# Side-chain swaps in a minibinder against a sterol carrier protein

The target is the SCP-2 family sterol carrier protein from Marinomonas primoryensis.

Target sequence: MSEAKAVFESMLGRFDADEADDMEAVFQFDLDDADNYHLIIADGKCVMVEGENDDPTVTLSMDLDTLKEVMSGELDGMAAFMQGKIRAEGDIMLSTKLTQIFPL

Starting binder sequence: SPLRRELDRLIREAEELQEELRRNLDPENDEEDREMLQLIERLLRVARAIRARGDVSDETLRAVLDGIRTIIRYARRYMEESIARQAARNQ

Folding the sequences together gives this model.
Amino acid sequence: MSEAKAVFESMLGRFDADEADDMEAVFQFDLDDADNYHLIIADGKCVMVEGENDDPTVTLSMDLDTLKEVMSGELDGMAAFMQGKIRAEGDIMLSTKLTQIFPL
Amino acid sequence: SPLRRELDRLIREAEELQEELRRNLDPENDEEDREMLQLIERLLRVARAIRARGDVSDETLRAVLDGIRTIIRYARRYMEESIARQAARNQ
């Protein structure tokens, strides 16, 4: 199992359905150094899918280490974005909710 | 340095945009408007912290400038959409 898949599986296990109530969104993660994944959120559920979605709500580009640091709380997501470690396209405000939807 | 002067300029532009957003958005009645104001405040806090550091490489500064520009463009487009939503609610 790839390191990236393990990271996304860990995130999926932390999914907070109450925080995502009424949310319908697709988070596309484009990793520079690993396989891409997207997370589909609908009906209080989150599904992990390997690869690219045709119409993501937001696309976040980063390397795997950055994803791990942000999702562990070691690196502030806005600071990562401002330093160019995360590039975001689409619904940027939605992306700021990642650690609410997938709490540490 | 030219990059640090541009950082100062973009921070001032973001501050002016924050004032425009405060005048045009309706955070008491629109949750997305509240979230946009929070985003701009967070942008400014991080940008000011980076400005205060003397140890930021030119490569990193260029990325920071691009990130600020991206958020400014996003926020301006958002403001237009919020104004349209408010107009629709008042009809």

All structures and binding outcomes described here are computed predictions, and none has been measured in an experiment.

## 1. R42N

R42, on binder helix 2, forms a salt bridge with target D76 and rests against target M78. With asparagine in its place, the prediction is essentially unchanged, and the starting design remains the parent. N42 only grazes M78, and binder I71 loses contact with target I92. Binder R45 takes over the salt bridge to D76, which may explain why R42 is dispensable.

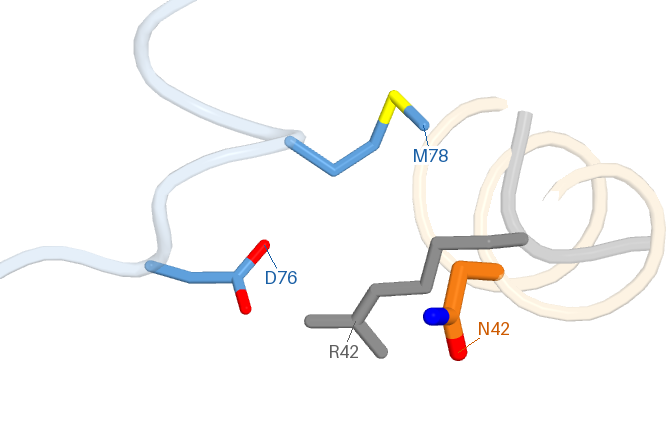
R42N beside target D76 and M78, with the old side chain in gray, the new one in orange and target residues in blue. Each close-up shows one of several predicted models, with close polar atoms joined by dashes; only those that persist from model to model count as bonds in the text.

## 2. G67A

G67, on binder helix 3, has no side chain and makes only glancing contact with target F81 and M82. The swap to alanine comes out ahead in the prediction, and this variant becomes the parent. The new methyl group sits against both target residues. It probably fills a small hydrophobic gap, and alanine's greater preference for helices may also help.

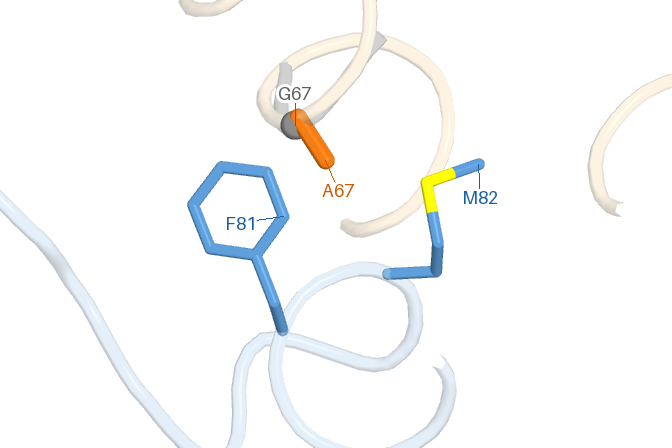
G67A with target F81 and M82.

## 3. V46Y

On binder helix 2, tyrosine replaces V46, which lies against target M78 and M82. The modelled interaction gets much stronger, and the swap is carried forward. Y46 covers target A79 and M82 and forms a hydrogen bond with target Q83. The larger side chain reaches further across this target helix, so the gain could come from the ring's packing, the hydrogen bond or both.

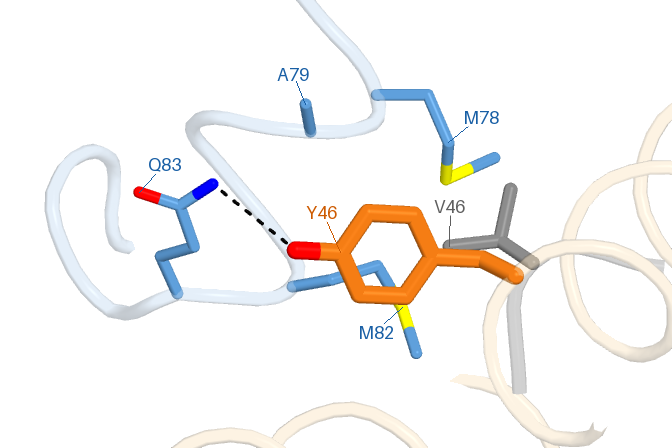
V46Y with target M78, A79, M82 and Q83.

## 4. R42E/L43V

Two neighbours on binder helix 2 change together. In the parent, R42 contacts target M78 and L43 contacts target M82. The modelled interface improves, and both swaps pass into the new parent. V43 keeps the contact with M82, while E42 only brushes M78. These contacts do not explain the gain, and neither swap can be credited separately.

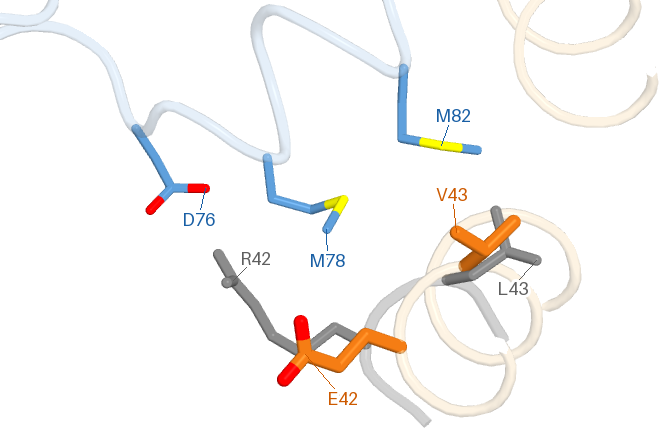
R42E/L43V with target D76, M78 and M82.

## 5. Y46V/I71K

This variant restores valine at binder position 46, where tyrosine engages target A79, M82 and Q83, and puts lysine in place of I71, a helix 3 residue touching target F81. It comes out far behind in the prediction and is dropped. The binder cannot be placed reliably on the target, so new contacts cannot be assigned. Removing the ring probably undoes the earlier gain, and a charge beside the nonpolar F81 may add to the cost.

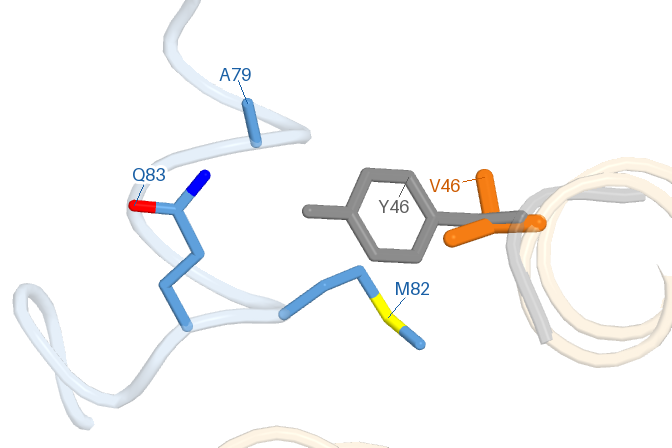
Y46V, from the variant laid onto the parent's pose, with target A79, M82 and Q83.

## 6. Y74E

Y74, on binder helix 3, lies across target D91, I92 and M93 and hydrogen-bonds to the M93 backbone. With glutamate here, the modelled interaction gets weaker, so the parent stays. E74 retains only the contact with I92. The lost ring surface and hydrogen bond are the likely causes, and a negative charge near D91 may also be unfavorable.

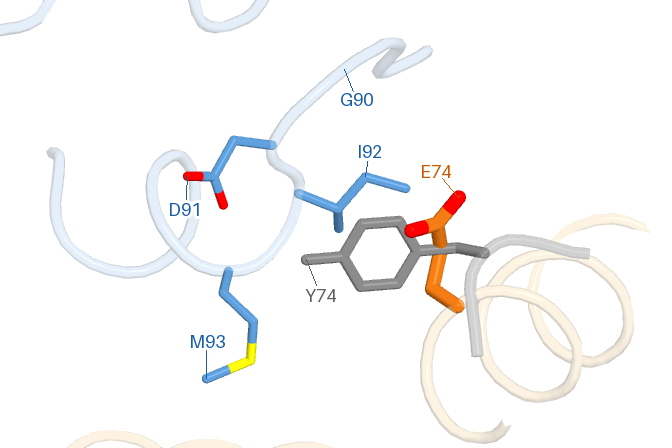
Y74E with target G90, D91, I92 and M93.

## 7. L39I

L39, on binder helix 2, sits just within reach of target M78, I92, M93 and T96. Swapping it for its isomer isoleucine leaves the variant level with the parent in the prediction, and leucine is retained. I39 settles more closely against M93 and T96. The added packing may be too modest to matter, or may be offset by isoleucine's lower helix propensity.

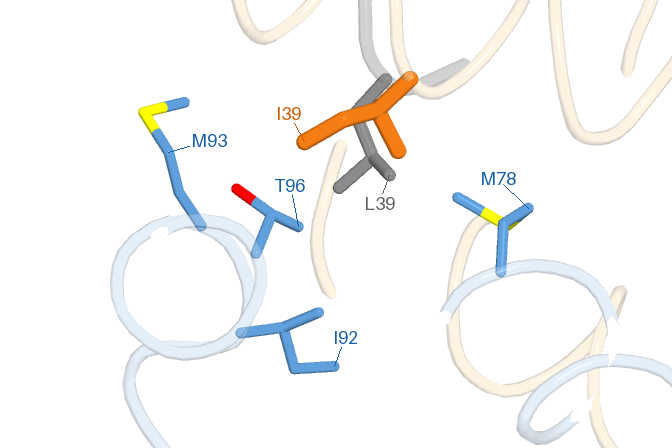
L39I with target M78, I92, M93 and T96.

## 8. Y74K

Lysine replaces binder Y74, the ring that spans target D91, I92 and M93 and bonds to the M93 backbone. The modelled interface deteriorates sharply, and the swap is discarded. K74 contacts only I92, and binder T70 loses its hold on target F81. A flexible, charged chain appears to be a poor cover for this largely nonpolar patch, even with the acidic D91 nearby. The contacts do not fully explain why lysine costs more than glutamate.

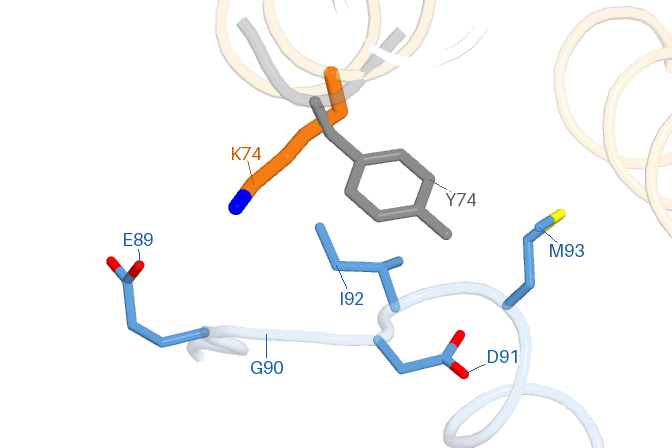
Y74K with target E89, G90, D91, I92 and M93.

## 9. L39F/I68A

One binder side chain grows while another shrinks. L39 lightly touches target M78, I92, M93 and T96, and I68, on helix 3, makes marginal contact with target M82. The pair comes out behind in the prediction, and neither swap is kept. F39 presses against M78, M93 and T96, but A68 has no persistent target contact, and binder T70 separates from target F81. The bulky ring may shift the binder, or alanine may remove support for helix 3; this variant cannot distinguish the two.

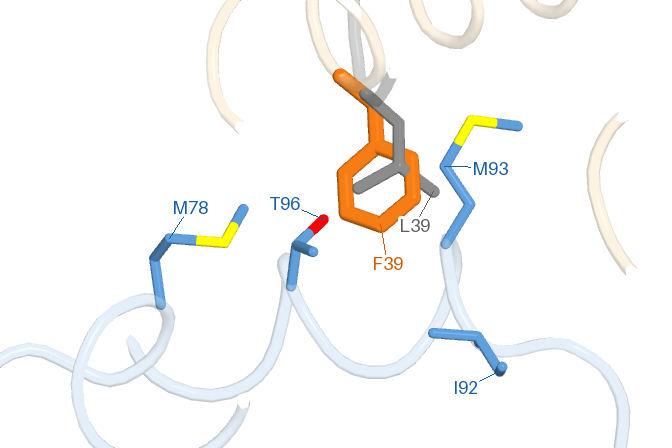
L39F with target M78, I92, M93 and T96.

## 10. V64S

V64, on binder helix 3, leans on target M82, and their backbones share a hydrogen bond. Serine makes no appreciable difference to the modelled interaction, so the parent keeps valine. S64 hydrogen-bonds to the M82 backbone but gives up the packing.

Nearby, binder Y46 moves its hydrogen bond from target Q83 to target D76, and binder A63 loses contact with Q83. Binder E42 comes to rest on target M78, close to the like charge of D76. These gains and losses may roughly cancel.

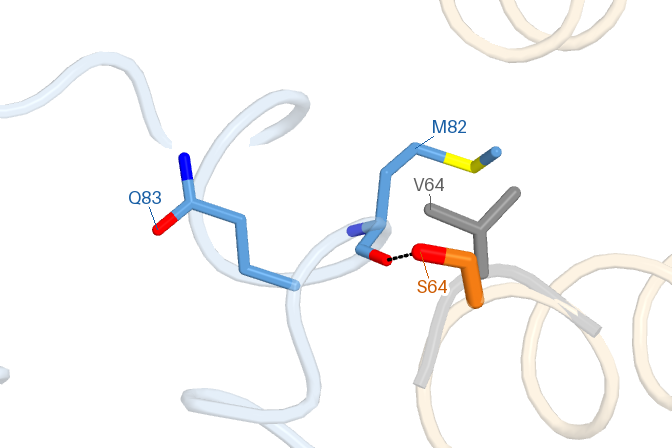
V64S with target M82 and Q83.

## 11. Y74M

Methionine, flexible and nonpolar, takes the place of binder Y74 against target D91, I92 and M93. The modelled interaction gets weaker, and tyrosine stays. M74 reaches I92 and M93 but loses the D91 contact and the backbone hydrogen bond, while binder Y78 no longer rests on M93. Hydrophobic character alone seems insufficient here, which points to tyrosine's flat shape, its hydroxyl or both.

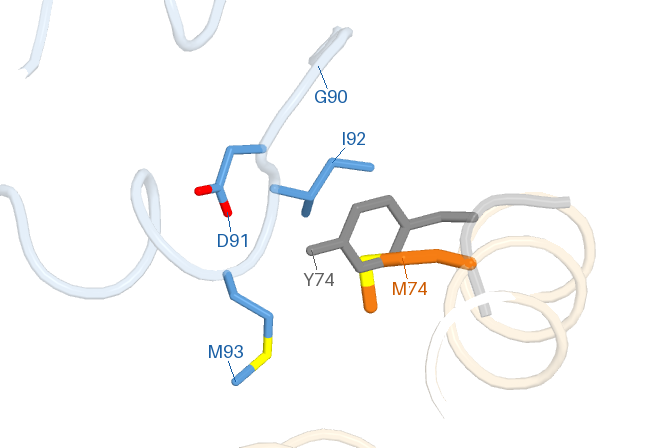
Y74M with target G90, D91, I92 and M93.

## 12. Y46D/Y74R

Charged residues replace two binder tyrosines: Y46, which meets target A79, M82 and Q83, and Y74, which meets target D91, I92 and M93. In the prediction this variant falls far behind the parent, which is retained. No dependable arrangement of the complex emerges. Exchanging rings for charges probably disrupts nonpolar packing on both patches, although the share due to each swap is unknown.

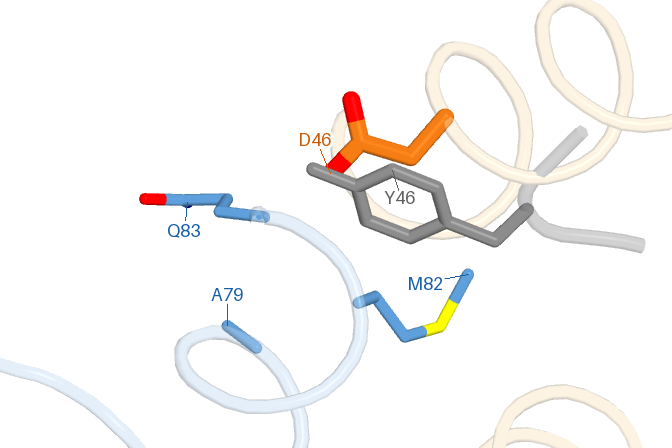
Y46D with target A79, M82 and Q83.

## 13. A67Y

The methyl group of binder A67 fits against target F81 and M82. When tyrosine replaces this alanine, the modelled interface deteriorates, and the swap is not adopted. Y67 still contacts both target residues, but binder T70 and I71 lose F81, and binder Y74 loses target D91. The ring probably props helix 3 away from the target. Together with G67A, this suggests a space suited to a small side chain.

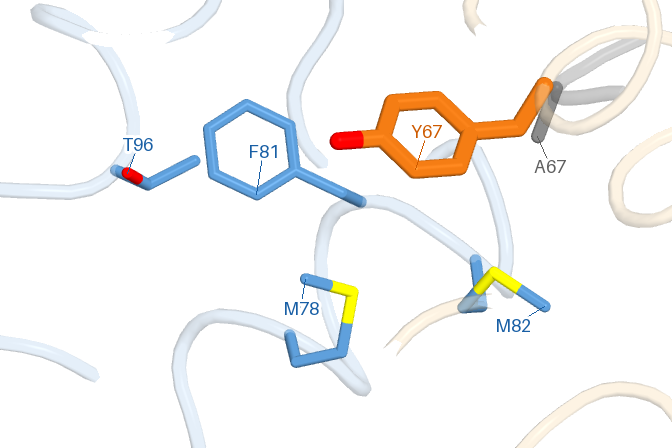
A67Y with target M78, F81, M82 and T96.

## 14. I71L

Binder I71, which contacts target F81, becomes leucine, a side chain of the same size with different branching. The modelled interaction holds about steady, and the parent is unchanged. L71 makes no lasting contact with the target. The contact between I71 and F81 therefore seems to contribute little, perhaps because binder A67 and T70 also cover that ring.

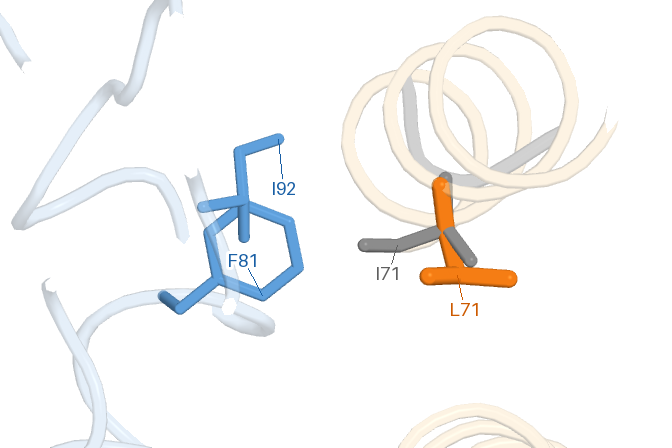
I71L with target F81 and I92.

## 15. Y74L

Leucine is swapped in for binder Y74, which covers target D91, I92 and M93 and hydrogen-bonds to the target backbone. The variant comes out behind in the prediction and is set aside. L74 touches only I92, while binder T70 loses target F81 and binder Y78 loses M93. As with methionine, a smaller nonpolar side chain apparently cannot reproduce tyrosine's reach and hydrogen bonding, and neighbouring contacts loosen with it.

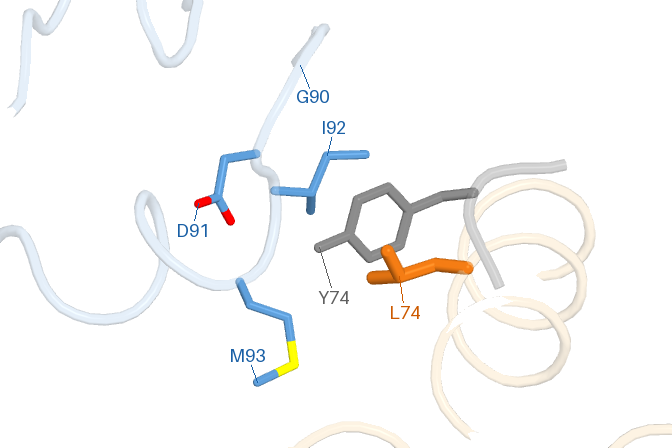
Y74L with target G90, D91, I92 and M93.

## 16. Y46F

Phenylalanine removes just the hydroxyl from binder Y46, which lies on target A79 and M82 and hydrogen-bonds to target Q83. The prediction is much the same as for the parent, which keeps its tyrosine. F46 sits against A79, M82 and Q83 without the hydrogen bond. This suggests that the ring supplies most of the predicted benefit of V46Y.

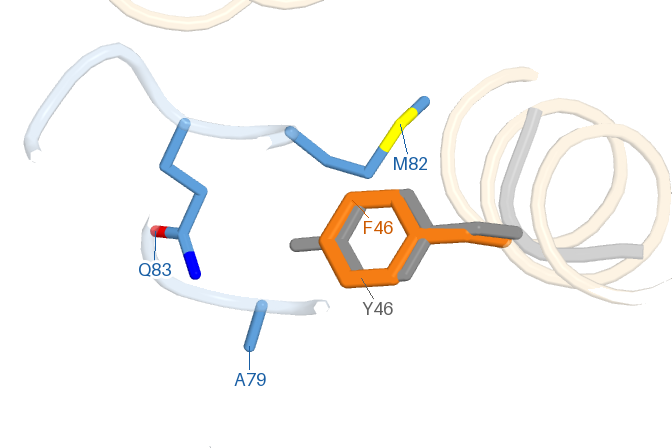
Y46F with target A79, M82 and Q83.

## The final design and what the predictions favor

The best design is variant 4, which carries R42E/L43V/V46Y/G67A. It comes out far ahead of the starting design in the prediction, and its interface is modelled with confidence.

Final binder sequence: SPLRRELDRLIREAEELQEELRRNLDPENDEEDREMLQLIEEVLRYARAIRARGDVSDETLRAVLDAIRTIIRYARRYMEESIARQAARNQ

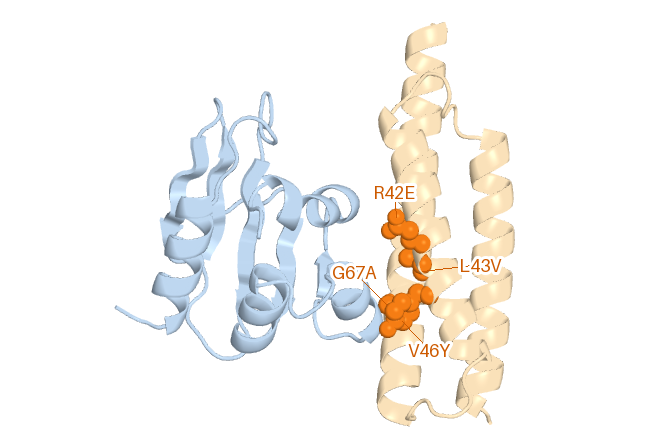
The whole final complex, with the target in pale blue, the binder in pale orange and side chains that differ from the start as orange spheres.

The predictions favor a binder that covers two largely nonpolar target patches, each with an aromatic side chain. On the target helix bearing A79, F81, M82 and Q83, they favor a ring at binder position 46, with tyrosine and phenylalanine about equal. At binder position 67, alanine does better than either glycine or tyrosine. Binder V43, A63, V64, T70 and I71 complete the packing around this helix.

On target D91, I92 and M93, where a loop meets a helix, the predictions favor tyrosine at binder position 74. It combines broad contact with a hydrogen bond to the target backbone, and none of the replacements tried matches it. Binder M36 and Y78 also contact M93, and binder E35 forms a salt bridge with target K97, although no variant tests these positions.

Binder positions 39, 42, 64 and 71 each tolerate the single swap tried there, and R42E/L43V is favored as a pair. The changes to avoid, according to the predictions, are a bulky ring at position 67, a charged or aliphatic residue at position 74, and combinations that remove the ring at position 46 while placing charge against the target's nonpolar surface.